# Nanobody variants against a bacterial DUF4143 protein

The target was a bacterial DUF4143 domain-containing protein, possibly just one domain of it. Its site combined an aromatic-rich β-strand with neighbouring strands, helices and loops bearing several acidic side chains.

Target sequence: MGASWEGFATQQVVAAIEARADECHFWATHAGAELDLLVVRGNRRRGFEIERTESPKTTKSMHIALEDLELDSLDVVHAGQHTFPLSERIRAVAISDITSALDPLG

Starting nanobody: EVQLVESGGGVVQPGGSLRLSCAASGFTFSSQPMYWYRQAAGIERELIASIMRRGFALYVDSVKGRFTISRDNSENTMYLQMNSLRAEDTGLYYCARAKGRFVKLFPKPGELAFYWGQGTLVTVSS

The predicted pose of the binder on its target:
Amino acid sequence: MGASWEGFATQQVVAAIEARADECHFWATHAGAELDLLVVRGNRRRGFEIERTESPKTTKSMHIALEDLELDSLDVVHAGQHTFPLSERIRAVAISDITSALDPLG
Amino acid sequence: EVQLVESGGGVVQPGGSLRLSCAASGFTFSSQPMYWYRQAAGIERELIASIMRRGFALYVDSVKGRFTISRDNSENTMYLQMNSLRAEDTGLYYCARAKGRFVKLFPKPGELAFYWGQGTLVTVSS
Repeated sequence: MGASWEGFATQQVVAAIEARADECHFWATHAGAELDLLVVRGNRRRGFEIERTESPKTTKSMHIALEDLELDSLDVVHAGQHTFPLSERIRAVAISDITSALDPLG
Repeated sequence: EVQLVESGGGVVQPGGSLRLSCAASGFTFSSQPMYWYRQAAGIERELIASIMRRGFALYVDSVKGRFTISRDNSENTMYLQMNSLRAEDTGLYYCARAKGRFVKLFPKPGELAFYWGQGTLVTVSS
């Protein structure tokens, strides 16, 4: 219908981690940093970026989000084939790996 | 500065369809989640659906499967496709943008403050 690749990927993430609608948030700063999806359950704060790329990289926005939102982790869902760490708390997750790489929040 | 202008409302019979539009200006539309609310006479506005900047959508149960929210970021426009309309869908339909930068995509009543459009009237009657 009006769904995009990014919308589909986001839907897959929400399903895989079993996030509830009221746990989903959007965040942005005046300076232009933003996070596509922040899921909060109790003290757990999980960030997700959705990028239609085969070459995901860390960005300044991701670093700002990790610090300012005190995220436990940040997953960059991408269009490539492999899931791998980008840095200590940032992981690239291939869209095809969402169900195996992401655990329900509990 | 923030302006939201709804259109597309009208009178339809039960089972009919309507497509609402919300033209946005005065802010970076493509970077904001957007919302549709409705208000029946004598009742507070209720959330119907929300959509993230990249197109992921959430719906209240009463409209799931019948309504589809969408957006065209290049035209700064959000849409609500309403199918299988029922008498209880009658009301004034508003598009909305939350005022804060840390916002729930599925807020409870009163939880967020919004910029509102003027509304477009949908009447479903036999």

Numbering is sequential along each chain and follows no antibody scheme. All structures and binding effects were model predictions, and experiments might show otherwise.

## Round 1: Arg101Ile + Phe102Val

In the binder's CDR3, Arg101 lay against target Ala28, Thr29 and His30, and Phe102 against target His25, Trp27 and Leu38. After both mutations, the binder was predicted to hold on about as tightly as the starting design, which remained the incumbent. Ile101 kept only the backbone hydrogen bond to Ala28, and Val102 lost Leu38, so the lost packing was apparently dispensable or offset.

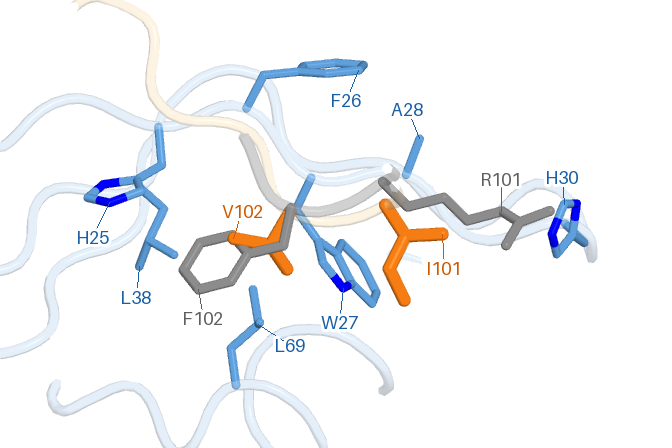
Arg101Ile + Phe102Val near target His25, Trp27, Ala28 and Leu38, with old side chains gray, new ones orange and target residues blue. Only one of the repeated predictions is pictured each time, with dashes for its possible hydrogen bonds; the description keeps to bonds found in a majority of the models.

## Round 2: Arg53Lys + Lys104Gly + Leu105Asp

Binder Arg53 formed salt bridges with target Glu34 and Asp36. Lys104 and Leu105 touched target His25, and Leu105 paired its backbone with target Cys24. The takeaway was that predicted binding deteriorated sharply. No reliable pose emerged, though putting a charge where leucine had packed was plausibly costly.

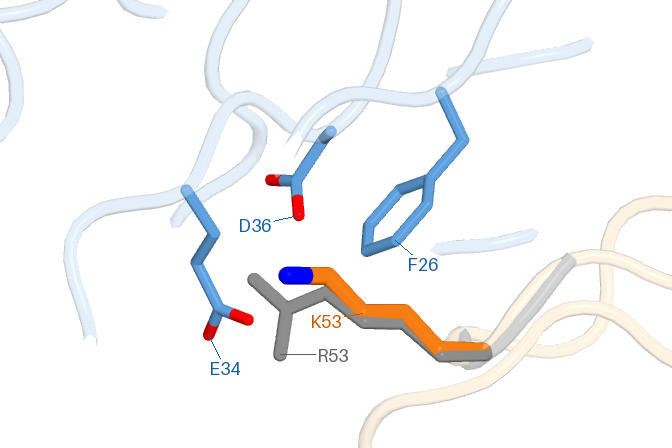
Arg53Lys, laid onto the earlier pose, beside target Phe26, Glu34 and Asp36.

## Round 3: Arg54Tyr + Leu105Asp

Binder Arg54 touched target Glu6 and formed a salt bridge with Asp36, while Leu105 rested on target Cys24 and His25. This mutant was expected to bind far less avidly than the incumbent. Its placement was uncertain, and either the lost positive charge or the recurring aspartate could have been responsible.

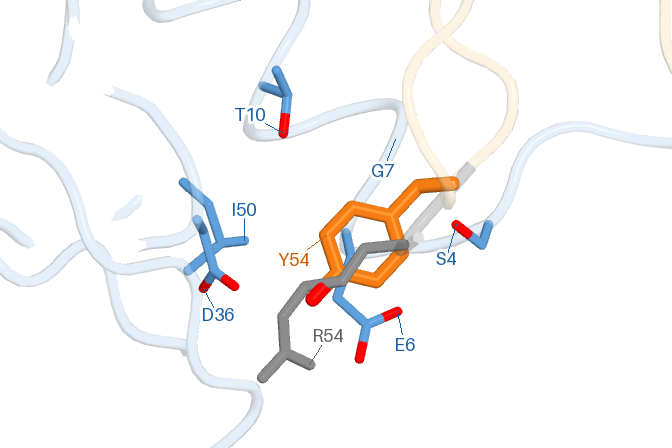
Arg54Tyr near target Ser4, Glu6 and Asp36.

## Round 4: Ser31Arg + Phe56Met + Phe106Tyr

Binder Ser31 grazed target Phe26 and Glu34, Phe56 covered the target helix at Thr10, Gln11 and Val14, and Phe106 met target Ala21. After these mutations, the modelled grip was looser than the incumbent's. Without a dependable pose, contacts could not explain why.

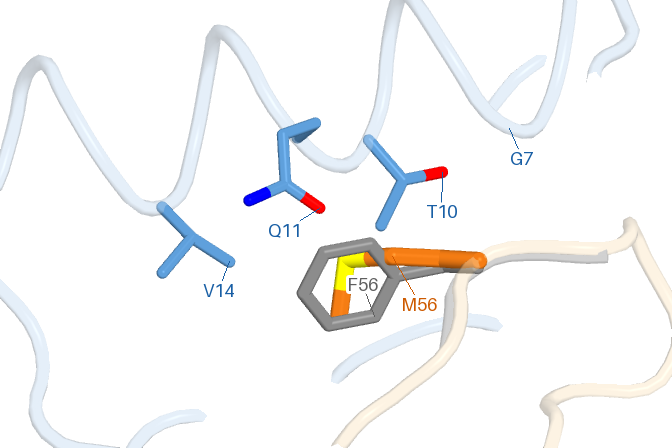
Phe56Met beside target Thr10, Gln11 and Val14.

## Round 5: Phe106Val

Here only binder Phe106, resting on target Ala21, changed. The upshot was that predicted binding deteriorated. The pose was unresolved, but valine probably could not cover the surface that the ring had.

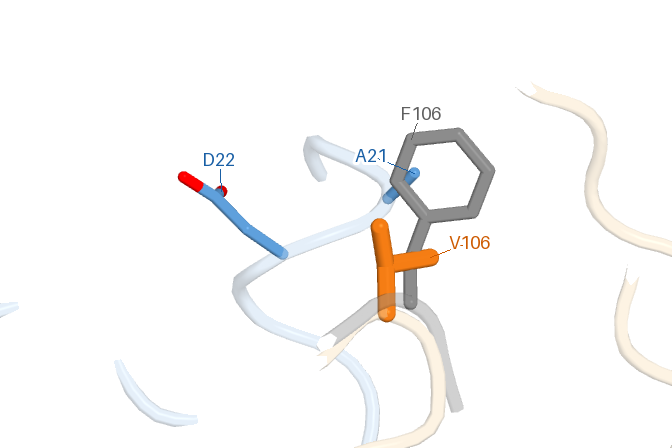
Phe106Val near target Ala21 and Asp22.

## Round 6: Ser31Gly + Leu58Gly

Binder Ser31 sat at the interface's fringe, while Leu58 leaned on target Ala21. The double mutant was expected to bind much less avidly than the incumbent. No trustworthy pose resulted, but the glycines may have removed packing and loosened the loops.

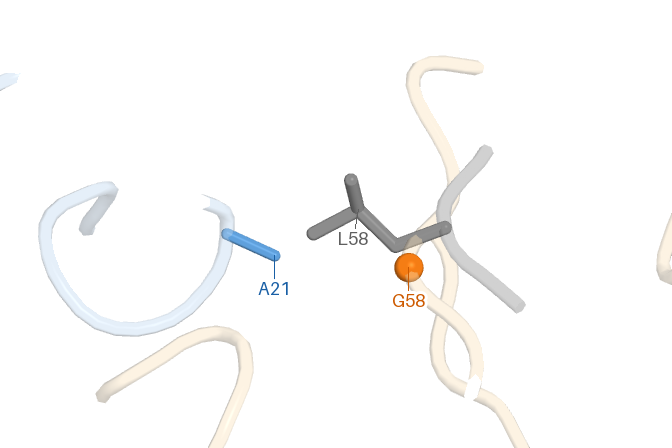
Leu58Gly beside target Ala21.

## Round 7: Arg53Asn + Leu105Ile

Binder Arg53 touched target Phe26 and bridged to Glu34 and Asp36, while Leu105 lay on target Cys24 and His25. With both replaced, the binder was predicted to hold on more tightly, and became the incumbent.

Asn53 kept Phe26 without the salt bridges, and binder Met52 lost target Asp36. Ile105 retained leucine's contacts and added Phe26. The extra packing may have helped, or the salt bridges may have poorly repaid the cost of shedding water, but neither mutation was isolated.

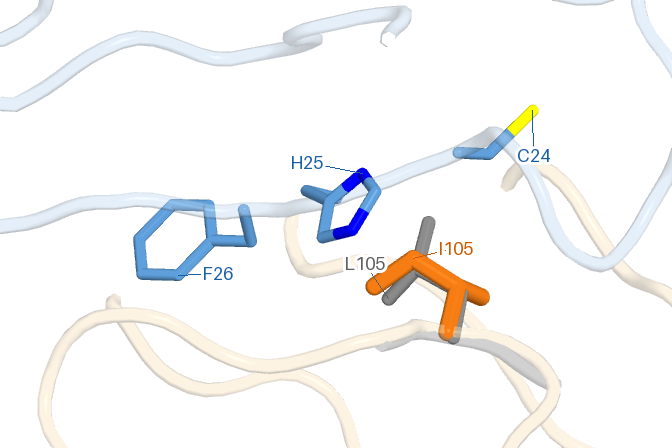
Leu105Ile beside target Cys24, His25 and Phe26.

## Round 8: Phe102Ser + Ile105Leu

Binder Phe102 contacted target His25, Trp27 and Leu38, and Ile105 spanned target Cys24 to Phe26. The takeaway was weaker computed binding. Ser102 only brushed Phe26 and Trp27, Leu105 held just Cys24, and binder Met52 regained target Asp36. Lost hydrophobic contact seemed the likely cost.

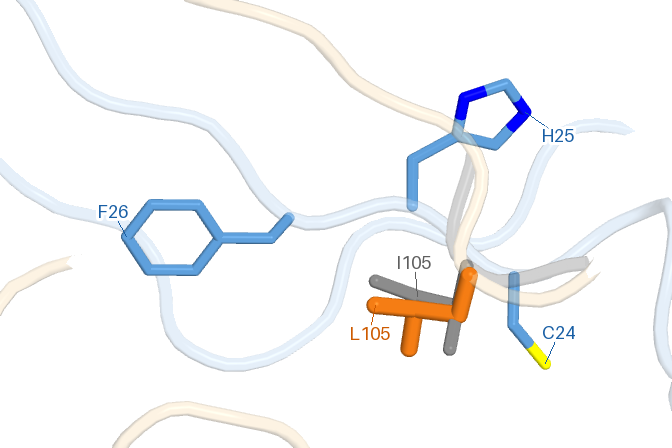
Ile105Leu beside target Cys24, His25 and Phe26.

## Round 9: Asn53Lys + Phe106Trp

Binder Asn53 sat against target Phe26, and Phe106 against target Ala21. This mutant was expected to bind far less avidly than the incumbent. It could not be placed reliably, though either larger side chain might have fitted poorly.

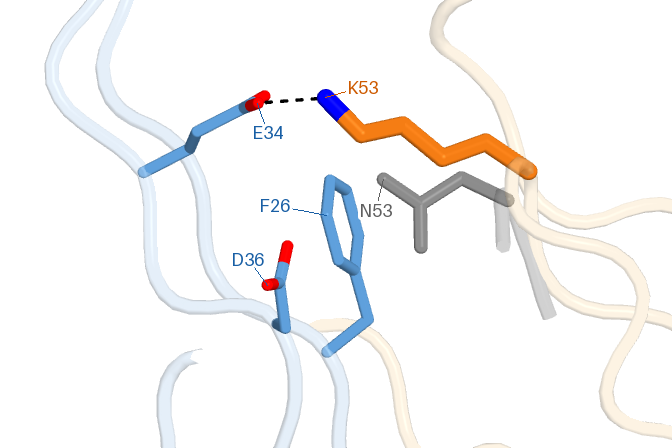
Asn53Lys near target Phe26, Glu34 and Asp36.

## Round 10: Val103Ser + Lys104His + Lys108Arg

Binder Val103 met target Phe26 through both packing and a backbone hydrogen bond. Lys104 touched target His25, and Lys108 skimmed target Asp22. After these mutations, the predicted hold was much looser than the incumbent's. The pose was uncertain, but trading strand-favoring valine for serine may have undermined the backbone pairing.

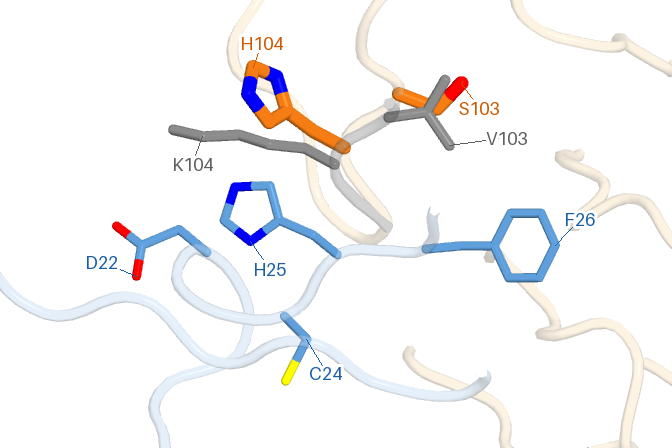
Val103Ser + Lys104His, laid onto the earlier pose, near target Asp22, His25 and Phe26.

## Round 11: Phe106Asn

Asparagine replaced the binder ring lying on target Ala21. In short, predicted binding deteriorated greatly. There was no firm pose to inspect, but a polar amide would presumably be a poor partner for alanine's methyl group.

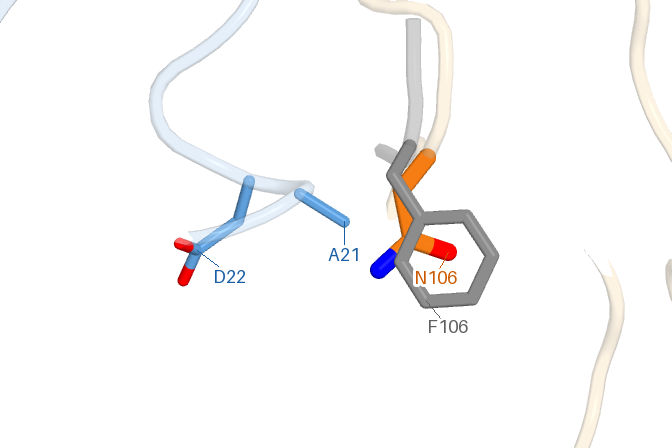
Phe106Asn near target Ala21 and Asp22.

## Round 12: Arg101Glu

Binder Arg101 touched target Ala28 and Thr29, with a backbone hydrogen bond to Ala28. The mutant was expected to bind more avidly than the incumbent, and replaced it. Glu101 preserved those contacts and added hydrogen bonds to the backbone and side chain of target His30. A carboxylate accepts hydrogen bonds whereas arginine's side chain donates them, which probably explained the gain.

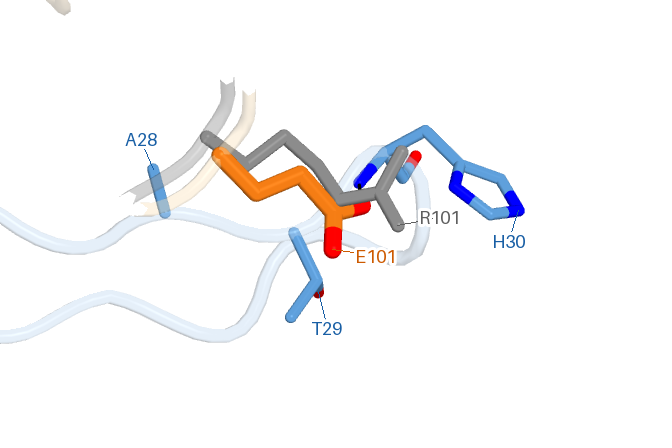
Arg101Glu beside target Ala28, Thr29 and His30.

## Round 13: Phe106Val

Binder Phe106 still rested on target Ala21. After this mutation, the binder was predicted to hold on far more loosely than the new incumbent. Val106 reached Ala21 and binder Lys104 gained target Asp22, but hydrogen bonds from binder Arg54 to target Gly7 and from Glu101 to the target His30 side chain disappeared. The ring may therefore have helped seat the whole interface.

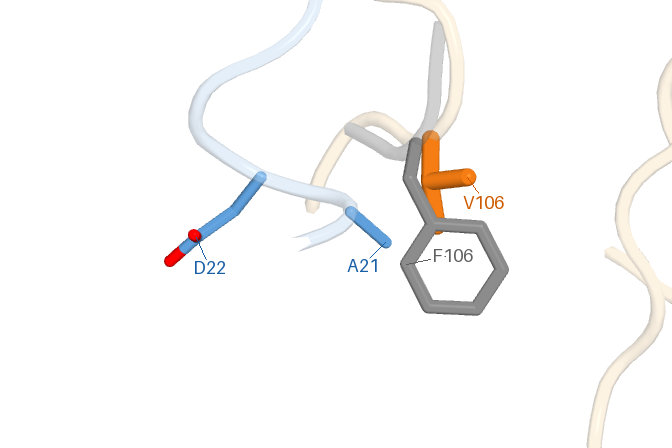
Phe106Val beside target Ala21 and Asp22.

## Round 14: Leu58Gly + Glu101Lys + Phe102Val

Binder Leu58 touched target Ala21, Glu101 bonded to target His30, and Phe102 covered target His25, Trp27 and Leu38. The takeaway was a steep decline in computed binding. No clear pose emerged. Gly58 was suspect after round 6, and lysine could not accept glutamate's hydrogen bonds.

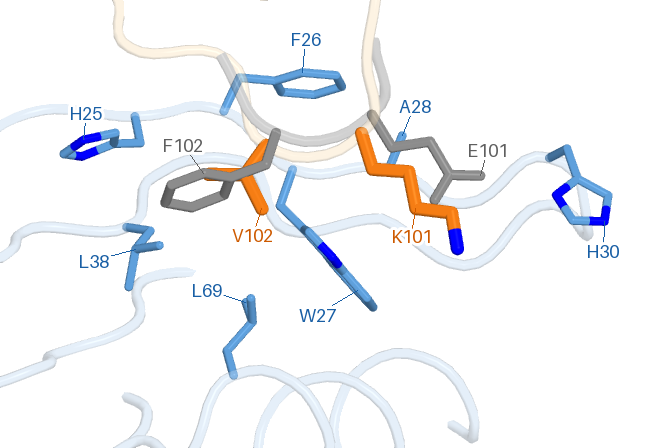
Glu101Lys + Phe102Val near target His25, Trp27, His30 and Leu38.

## Round 15: Pro33Gly + Arg54Asn + Lys104Arg

Binder Pro33 lay on target Phe26, Arg54 bridged to target Asp36, and Lys104 touched target His25. This mutant was expected to bind less avidly than the incumbent.

Asn54 traded the salt bridge for a hydrogen bond to target Thr10, Arg104 added target Asp22, and binder Met52 regained Asp36. Gly33 scarcely reached Phe26, which binder Asn53 and Ile105 no longer packed against. Uncovering that ring and losing the salt bridge probably outweighed the additions.

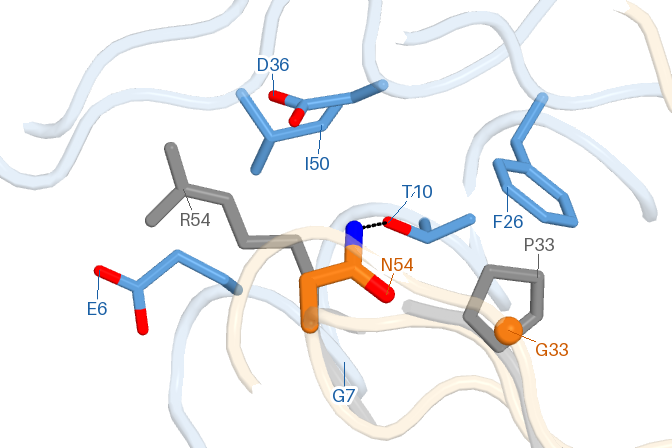
Pro33Gly + Arg54Asn near target Thr10, Phe26 and Asp36.

## Round 16: Phe102Ser + Ile105Leu

Now alongside Glu101, binder Phe102 still covered target His25, Trp27 and Leu38, and Ile105 spanned target Cys24 to Phe26. After both mutations, the modelled hold was again looser than the incumbent's. Ser102 made only glancing contacts, Leu105 lost Phe26, and binder Met52 regained target Asp36. Serine seemed too small and polar for this patch.

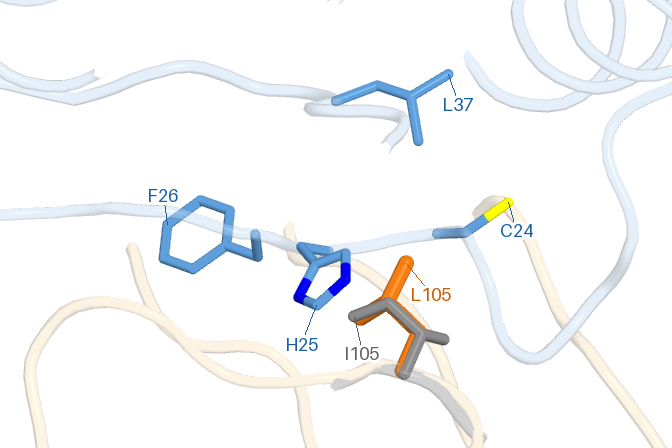
Ile105Leu near target Cys24, His25, Phe26 and Leu37.

## Round 17: Met52Ser + Lys104Ser + Ile105Leu

Binder Met52 touched target Leu37, Lys104 met target His25, and Ile105 lay along target Cys24 to Phe26. The upshot was greatly improved predicted binding, and this variant became the incumbent.

Ser52 made no lasting contact, Ser104 only grazed the target, and Leu105 gave up Phe26. Binder Arg54, however, gained a hydrogen bond to the backbone of target Ile50. Smaller side chains may have let the loops settle, though the contacts hardly explained so large a gain. Leucine's presence here also pointed toward Ser102 as the liability in rounds 8 and 16.

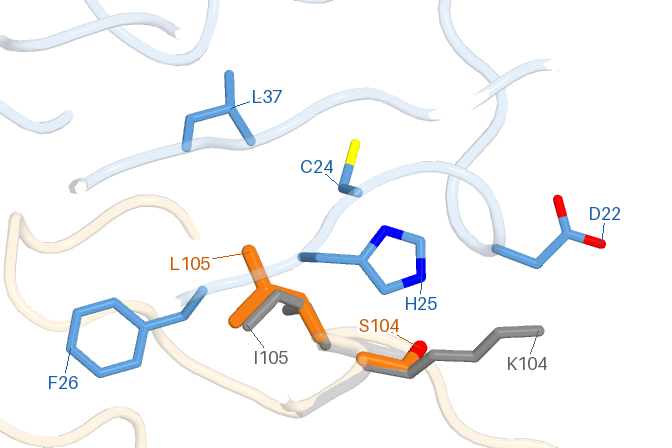
Lys104Ser + Ile105Leu near target Asp22, Cys24, His25 and Phe26.

## Round 18: Arg54Asn + Glu101Arg + Lys108Ser

Binder Arg54 engaged target Asp36 and Ile50, Glu101 bonded to the target His30 backbone, and Lys108 had no stable partner. This mutant was expected to bind less avidly than the incumbent. Those interactions vanished, and new hydrogen bonds from binder Asn54 to target Thr10 and binder Asn53 to target Glu34 apparently failed to compensate.

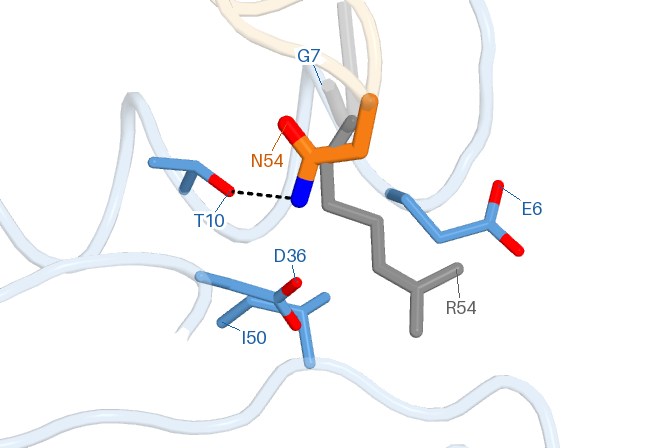
Arg54Asn near target Thr10, Asp36 and Ile50.

## What the target wants

The best design came from round 17, differing from the start by Met52Ser + Arg53Asn + Arg101Glu + Lys104Ser. Its predicted binding was far better than the start's, with a confidently modelled interface.

Final sequence: EVQLVESGGGVVQPGGSLRLSCAASGFTFSSQPMYWYRQAAGIERELIASISNRGFALYVDSVKGRFTISRDNSENTMYLQMNSLRAEDTGLYYCARAKGEFVSLFPKPGELAFYWGQGTLVTVSS

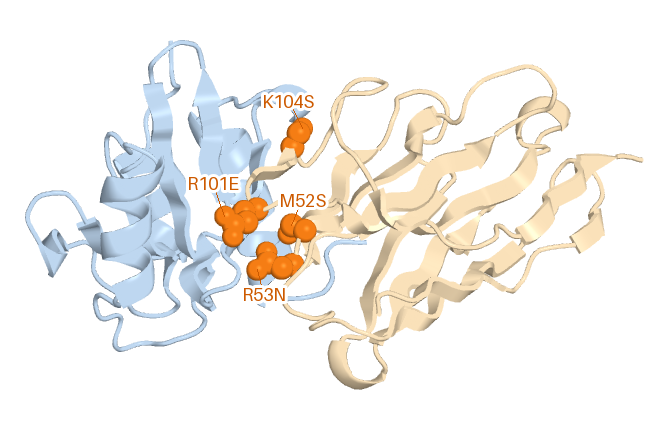
The final complex, with the target pale blue, the binder pale orange and side chains differing from the start as orange spheres.

The predictions favored a CDR3 running along the target strand, with binder positions 101, 103 and 105 bonded through their backbones to target Ala28, Phe26 and Cys24. They preferred glutamate at 101 facing target His30, a hydrophobic residue at 102, and leucine or isoleucine at 105. Phenylalanine at 106, over target Ala21, beat valine and asparagine in single mutations.

Elsewhere, they favored keeping binder Arg54 at target Asp36, Phe56 on the target helix, Leu58 at target Ala21, and Pro33 and Val103 at target Phe26. Compact, neutral residues suited 52, 53 and 104. These preferences all came from combined mutations and were less certain.

The predictions argued against replacing binder Phe106 or Arg54, and against combinations carrying glycine at 58, lysine at 53, serine at 102 or 103, or aspartate at 105.